The target is a LysR family transcriptional regulator from Lactobacillus, and the sequence used here may cover only one domain of it.

Target sequence: MNFKQLNYFLVVAEEGQITSAAKRLFVGQPALSYQLKQLEEELGAKLFIRQPYGIELTEAGKKLRDYAGQILTLAKNVQTEITELDRGDSFCGHDRHGRRGSGQSQRDRDQ

The binder was a 113-residue nanobody (VHH), numbered here sequentially along its chain rather than by an antibody scheme.

Starting design: QVQLVESGGGLVQPGRSLRLSCAASGYSVGSGISAWYRQAPGKQRELVASIGYLDMAGYADSVKGRFTISRDNGKNTVYLQMNSLKPEDTAVYYCNVGGDKYWGQGTQVTVSS

Predicted complex (target, then binder):
Amino acid sequence: MNFKQLNYFLVVAEEGQITSAAKRLFVGQPALSYQLKQLEEELGAKLFIRQPYGIELTEAGKKLRDYAGQILTLAKNVQTEITELDRGDSFCGHDRHGRRGSGQSQRDRDQ
Amino acid sequence: QVQLVESGGGLVQPGRSLRLSCAASGYSVGSGISAWYRQAPGKQRELVASIGYLDMAGYADSVKGRFTISRDNGKNTVYLQMNSLKPEDTAVYYCNVGGDKYWGQGTQVTVSS
């Protein structure tokens, strides 16, 4: 399971059709379908149900949508916080693992 | 009420650059995939660039290496940096979010010597 697969899954869930999602992602539909199939195989569950009007999420798909949103948000927060630490170090070197966004305290080993 | 306002278009010479902006209100541009489309006279609207989760971006072949999509979630704005502009890039450029739901009014880009 990787961030590309989660991104593809969320876009398909939003679009309700694999064809339109593939267009918006600038990927071939076979490549998109392959990545979603690999994600389903890794998780051991189907994520989509085919319907007359498009696709819908299974119960597993609904859970993944919720968690994928949280996973991608955390990944973005990490990227942002690390970038800001670099800028903080460049400005005065007083960044001693401050509490900004990361929450690093006197307990580095509390991870 | 969702509003998308494009700006930054204009008339430029070939080889020059423009930066388009799309300011959104009523919709968070970071909550999904955002896109730029363009439509030249007598042609169908075509997808130019998209930016999704973790700012994963994609581009039409005709603009790869010349255009860069980005966004600033704090300003709720999507950008399109257009370098090395060609006469073929002449079109009205539209910002899009929320799948097919929300569109701006468009901004004209004209590349002409």

The site was mostly helical. It included the target's Phe3, Asn7, Leu10, Val11, Glu14 and Glu15, a stretch from Arg24 to the loop residue Phe26, and Leu72 and Lys76 farther along the chain. All structures and binding changes here came from a computational model assessing predicted interfaces, and none was measured. Each variant was made from the best design so far, called the working design, and compared with it. Mutations always refer to the nanobody.

## Variant 1: p.Tyr59Met

Tyr59, in CDR2, only grazed the target's Phe26. With methionine there, the design ranked about the same, and the mutation was not kept. Met59 touched Phe26 just as lightly, suggesting that neither side chain contributed much.

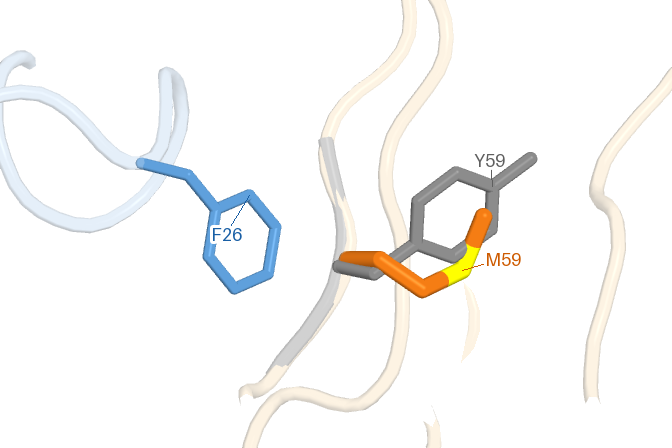
p.Tyr59Met near the target's Phe26, with the old binder laid onto the new pose, the old side chain gray, the new one orange and target residues blue. In every panel, a dashed line is a polar contact in that particular model; the description keeps to bonds found in a majority of the models.

## Variant 2: p.Gly58Lys

Gly58, also in CDR2, made marginal contact with the target's Phe26. Lysine was predicted to weaken binding greatly. The model could not place this variant confidently, so its contacts were unknown, but the position may have lacked room for a side chain.

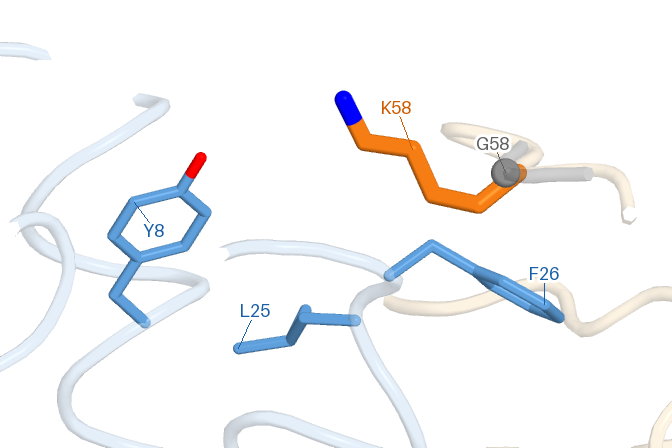
p.Gly58Lys with the target's Tyr8, Leu25 and Phe26.

## Variant 3: p.Ser50Lys

Ser50 of CDR2 hydrogen-bonded to the backbone of the target's Arg24 and lay against Phe26. The lysine variant ranked far worse. No reliable complex emerged, perhaps because a long side chain could not fit where a small hydroxyl had reached the target's backbone.

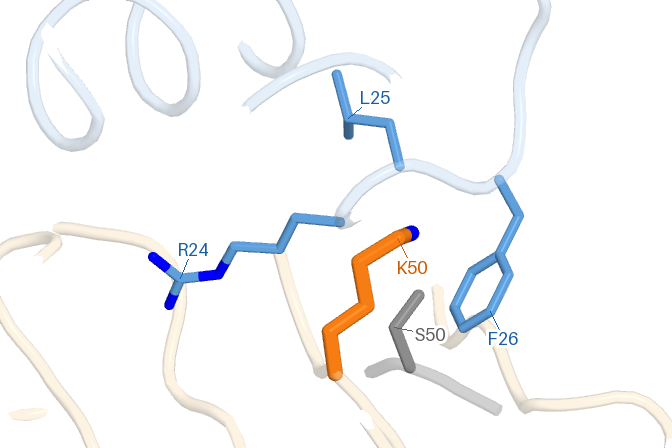
p.Ser50Lys with the target's Arg24, Leu25 and Phe26.

## Variant 4: p.Ser34Tyr

Ser34, in CDR1, had no persistent contact with the target. Predicted affinity increased with tyrosine, and this variant became the working design. Tyr34 only brushed the target's Arg24, too little to explain the gain.

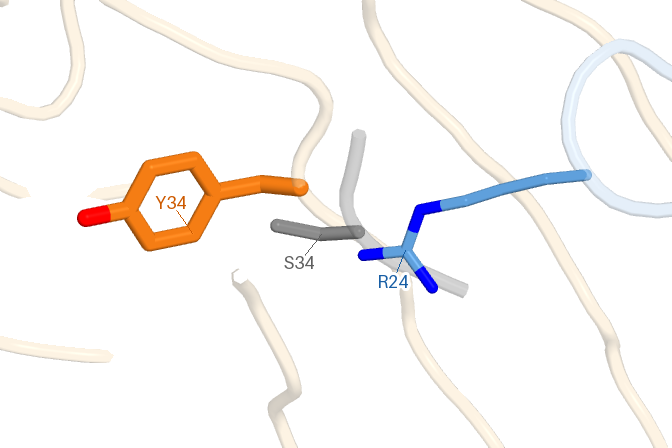
p.Ser34Tyr with the target's Arg24.

## Variant 5: p.Tyr53Val

Tyr53 of CDR2 rested against the target's Asn7, Leu10 and Leu72, and its backbone hydrogen-bonded to Asn7. The valine variant was predicted to bind more weakly. Val53 retained that bond and the Leu72 contact but no longer packed against Asn7 or Leu10, while the binder's Ser50 settled against Arg24. A short, branched side chain probably covered this helix less well than a ring.

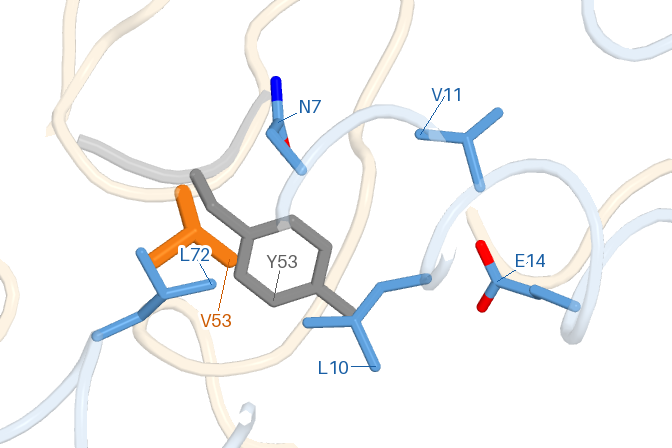
p.Tyr53Val with the target's Asn7, Leu10, Val11, Glu14 and Leu72.

## Variant 6: p.Gly99Tyr

In the working design, Gly99 of CDR3 skimmed the target's Glu15 and Arg24. Tyrosine was expected to reduce affinity. Although Tyr99 leaned on Glu14 and Glu15, covering charged groups without pairing them can cost more than the added contact earns.

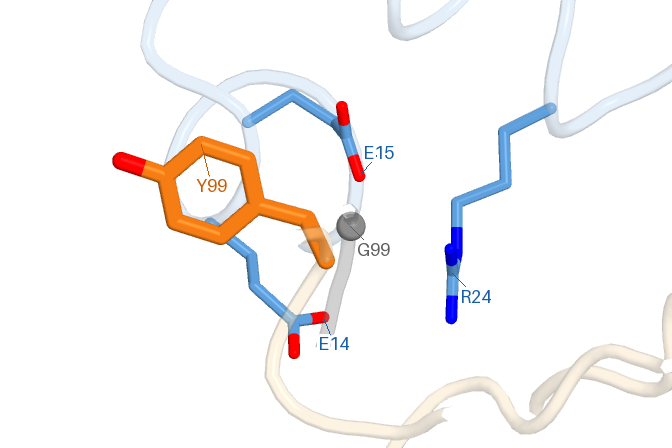
p.Gly99Tyr with the target's Glu14, Glu15 and Arg24.

## Variant 7: p.Ser50Leu

Here leucine replaced the serine that bonded to the backbone of the target's Arg24 and touched Phe26. Predicted affinity decreased sharply, and the model found no dependable binding mode. Leucine is uncharged, so this result and the lysine one together pointed to bulk or the missing hydroxyl rather than charge alone.

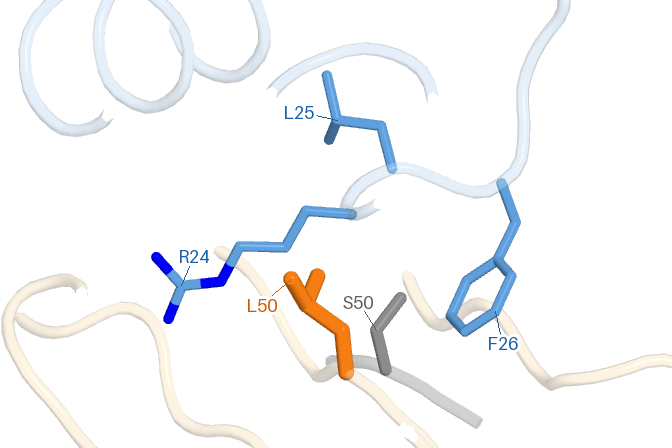
p.Ser50Leu with the target's Arg24, Leu25 and Phe26.

## Variant 8: p.Asn96Asp

Asn96, in CDR3, hydrogen-bonded to the target's Arg24 through both side chain and backbone. The aspartate variant ranked worse, even though Asp96 formed a salt bridge with Arg24. A carboxylate is costly to strip of water, and the ion pair may not have made up for the neutral amide's bonding.

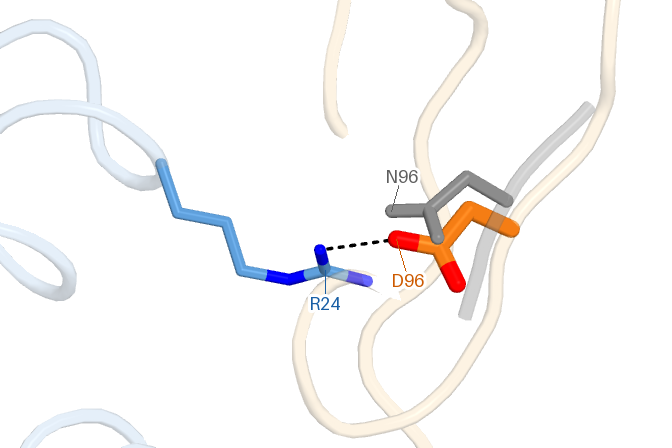
p.Asn96Asp with the target's Arg24.

## Variant 9: p.Ile33Asn

Ile33 of CDR1 sat against the target's Val11, Arg24 and Leu25, with a backbone hydrogen bond to Arg24. Asparagine was predicted to strengthen binding and was carried forward. Asn33 gave up Leu25 but kept the other contacts and added a side-chain hydrogen bond to Arg24. The binder's Ser50 also shifted its packing from Phe26 to Arg24. A neutral amide probably suited this partly polar spot better than pure hydrocarbon.

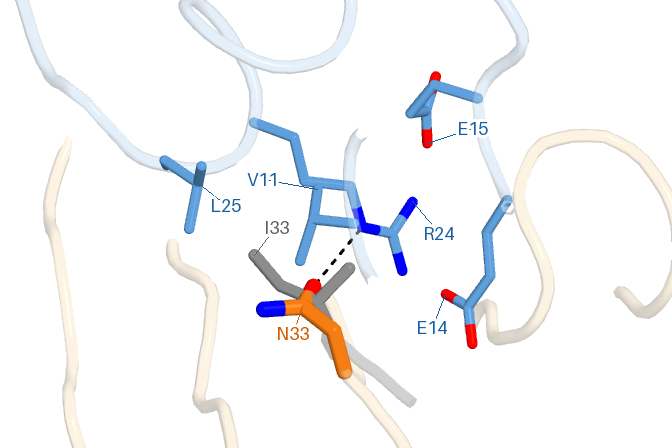
p.Ile33Asn with the target's Val11, Glu14, Glu15, Arg24 and Leu25.

## Variant 10: p.Gly99Leu

Gly99 now lay in faint contact with the target's Glu14, Glu15 and Arg24. With leucine, predicted affinity decreased. Leu99 pressed against Glu15, and the binder's Ser50 regained Phe26. As with tyrosine, extra bulk beside the glutamates seemed unhelpful.

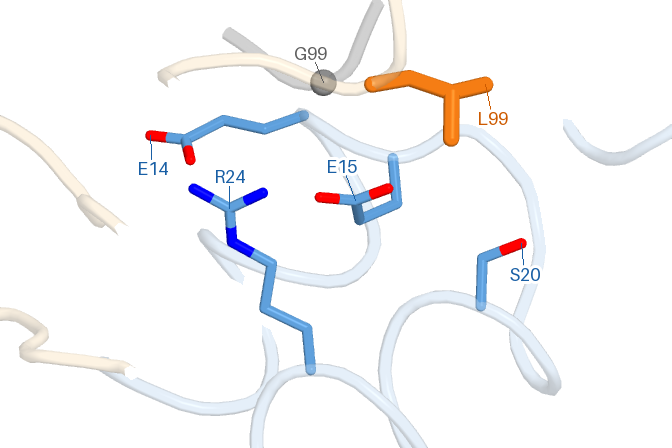
p.Gly99Leu with the target's Glu14, Glu15, Ser20 and Arg24.

## Variant 11: p.Gly99Gln

The same glycine, still at the edge of the target's Glu14, Glu15 and Arg24, was changed to glutamine. This variant ranked worse. Gln99 lay against Glu14 without hydrogen-bonding to it. Since aromatic, aliphatic and polar replacements had all lost ground, the loop probably benefited from glycine's small size or backbone freedom.

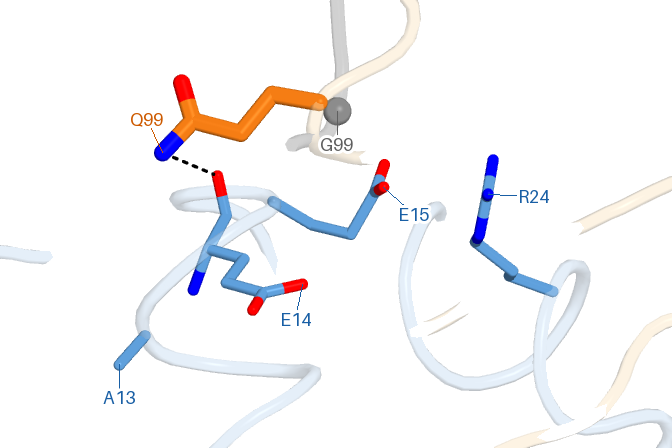
p.Gly99Gln with the target's Ala13, Glu14, Glu15 and Arg24.

## Variant 12: p.Gly52Asp

Gly52 of CDR2 scarcely reached the target's Asn7. Aspartate was expected to enhance affinity and joined the working design. Asp52 hydrogen-bonded to Asn7 and packed against both Asn7 and Leu25.

The whole nanobody also shifted. It gained hydrogen bonds from the Gly30 backbone to the target's Lys76 and from Asn33 to Glu14, and its Ala35 met Arg24. Meanwhile its Leu54 left Ala75 and Lys76, and its Met56 left Lys4. The benefit may have come from the new bond to Asn7, the repositioning, or both.

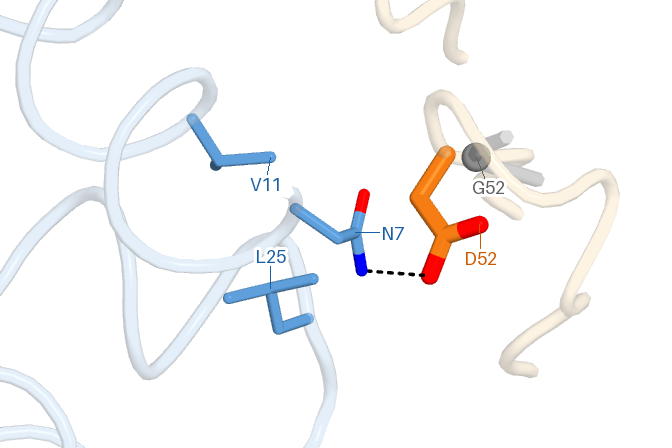
p.Gly52Asp with the target's Asn7, Val11 and Leu25.

## Variant 13: p.Gly98Lys

Gly98, in CDR3, hydrogen-bonded through its backbone to the target's Glu14. The lysine variant was predicted to bind more weakly. Lys98 touched Glu14 but formed no salt bridge, and the backbone bond disappeared. The binder's Gly99 gained a backbone bond to Glu15, while Ala35 lost Arg24 and Asp52 lost Leu25. The added side chain seemed to disturb the fit despite its complementary charge.

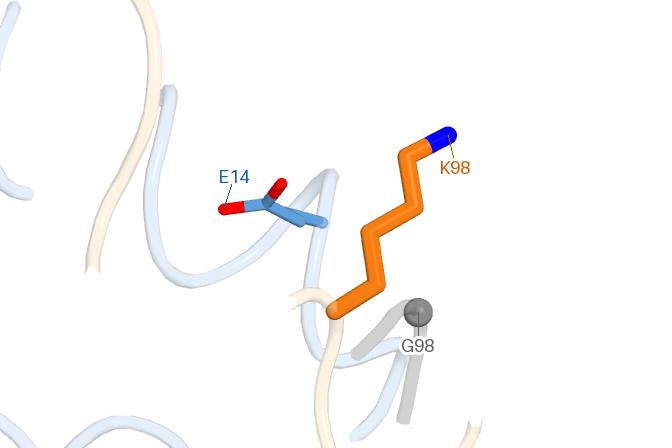
p.Gly98Lys with the target's Glu14.

## Variant 14: p.Ser50Arg

By now Ser50 both packed against the target's Arg24 and bonded to its backbone. Arginine was predicted to weaken binding severely. Arg50 bonded to the backbones of Arg24 and Leu25 and lay against Leu25 and Phe26. However, the binder's Asn33 lost Val11 and its side-chain bond to Arg24, and Asp52 lost Leu25. The large residue probably displaced its neighbors, consistent with the other bulky replacements here.

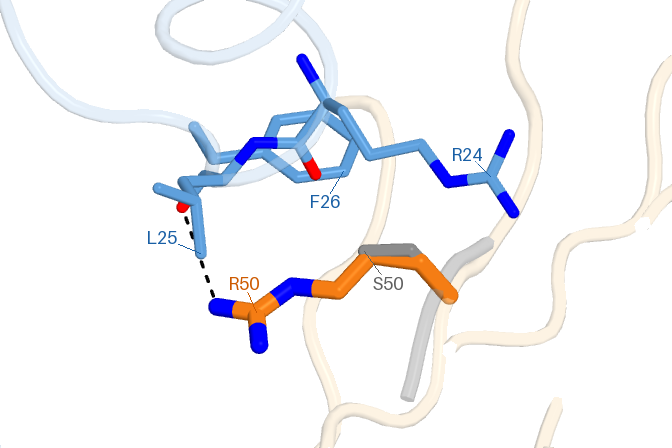
p.Ser50Arg with the target's Arg24, Leu25 and Phe26.

## Variant 15: p.Asn33Glu

Asn33 contacted the target's Val11 and Arg24, hydrogen-bonded to Glu14 and Arg24, and made a backbone bond to Arg24. The glutamate variant ranked far worse, and its placement was uncertain. Glutamate might have paired with Arg24, but it is longer, cannot donate side-chain hydrogen bonds when charged, and was probably repelled by Glu14 and Glu15.

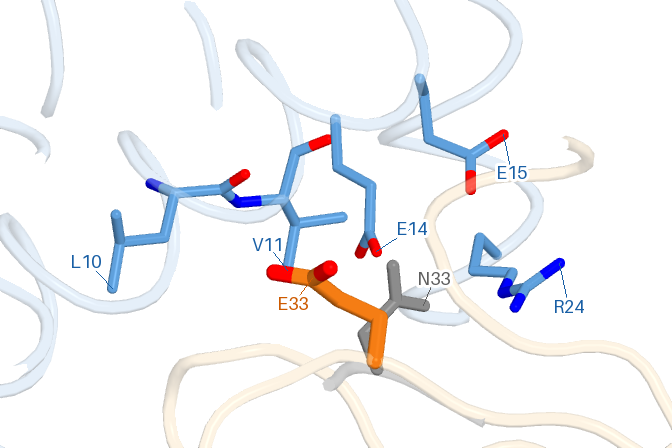
p.Asn33Glu, with the variant laid onto the earlier design's pose, beside the target's Leu10, Val11, Glu14, Glu15 and Arg24.

## Variant 16: p.Leu54Lys

Leu54 of CDR2 nestled against the target's Phe3, Asn7 and Leu72. Predicted affinity decreased steeply with lysine. Lys54 held on to Phe3 alone, while the binder's Gly30 lost its bond to Lys76 and Ala35 lost Arg24. This largely hydrophobic patch likely had no place for a charge, particularly with Lys76 nearby.

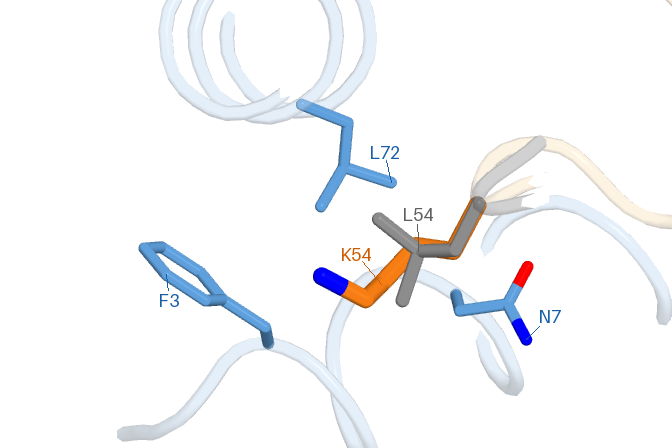
p.Leu54Lys, with the old binder laid onto the new pose, beside the target's Phe3, Asn7 and Leu72.

## Variant 17: p.Tyr53His

Tyr53 now rested on the target's Leu10 and Val11, hydrogen-bonded to Glu14, and retained its backbone bond to Asn7. The histidine variant was predicted to bind more tightly and became the working design. His53 preserved all of these contacts except Val11. The binder's Tyr27 gained packing against Glu14, but Asn33 and Gly98 lost their bonds to Glu14, and Gly30 its bond to Lys76.

Unlike valine, histidine offered a ring that reached Leu10 and a donor for Glu14. Tyrosine offered both too, so the contacts did not fully explain the improvement.

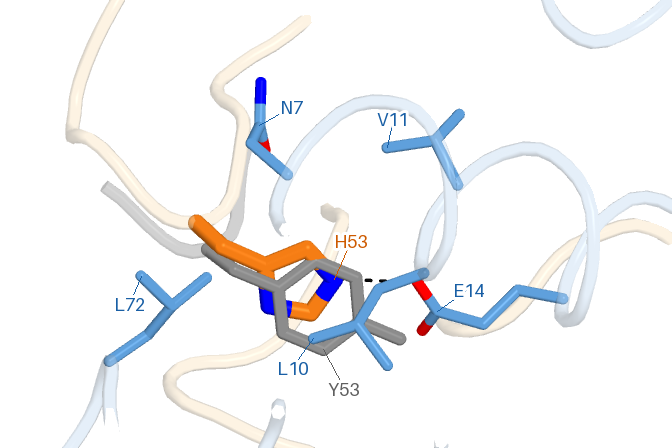
p.Tyr53His with the target's Asn7, Leu10, Val11, Glu14 and Leu72.

## Variant 18: p.Gly58Asn

Gly58 still made only glancing contact with the target's Phe26. Asparagine was expected to reduce affinity greatly. Asn58 packed against Phe26, but the binder's Tyr27 lost Glu14, Asn33 lost its side-chain bond to Arg24, and Asp52 lost Leu25. As with lysine, adding a side chain here probably unseated the nanobody.

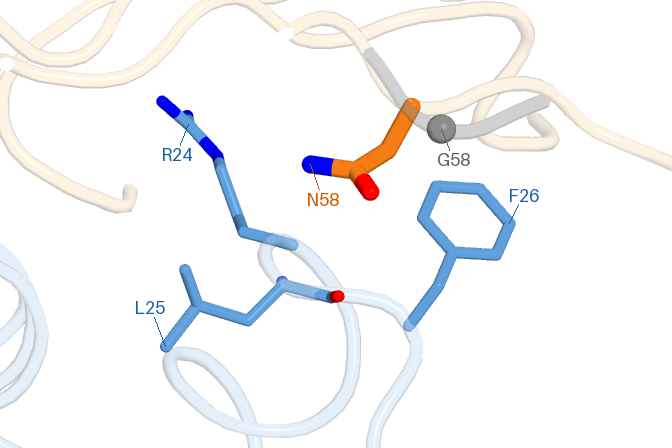
p.Gly58Asn with the target's Arg24, Leu25 and Phe26.

## The final design

The best design was variant 17, which combined p.Ile33Asn, p.Ser34Tyr, p.Gly52Asp and p.Tyr53His. It ranked far better than the starting design, and its interface was predicted with confidence.

Final design: QVQLVESGGGLVQPGRSLRLSCAASGYSVGSGNYAWYRQAPGKQRELVASIDHLDMAGYADSVKGRFTISRDNGKNTVYLQMNSLKPEDTAVYYCNVGGDKYWGQGTQVTVSS

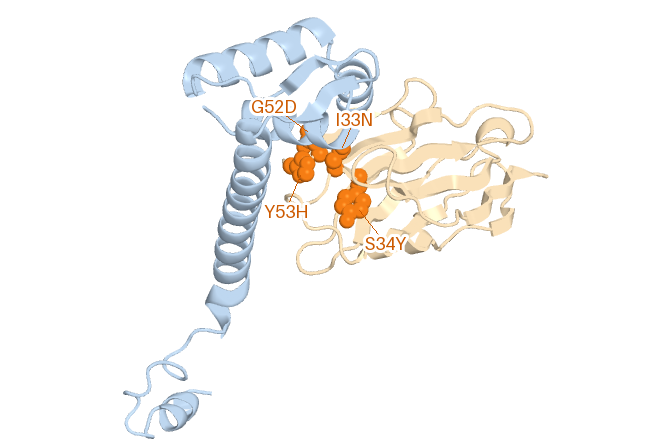
The whole final complex, with the target pale blue, the binder pale orange and side chains that differ from the start as orange spheres.

## What the predictions favored

Around the target's Arg24, the predictions favored compact, neutral hydrogen-bonding residues: the binder's Asn33, Ser50 and Asn96. In the final model, Asn33 also reached the target's Val11, Glu14 and Glu15. Acidic replacements at 33 and 96 ranked lower, and larger residues at 50 far lower.

Along the target's first helix, they favored a short hydrogen-bond acceptor facing Asn7, supplied by Asp52, and a small polar ring spanning Leu10 and Glu14, supplied by His53. The patch around the target's Phe3 and Leu72 preferred hydrophobic Leu54 to lysine. Tyr34 was favored for reasons the contacts left unclear, and methionine at 59 made little difference. The binder's Asp55 paired with Lys76, Leu47 touched Phe26, and Tyr27 and Val29 met Glu14, but these positions were never varied.

Finally, the predictions favored keeping glycine at binder positions 58, 98 and 99. The changes to avoid were bulk at these positions or at 50, charge in the hydrophobic patch, and new contacts made at the expense of the hydrogen bonds around Arg24.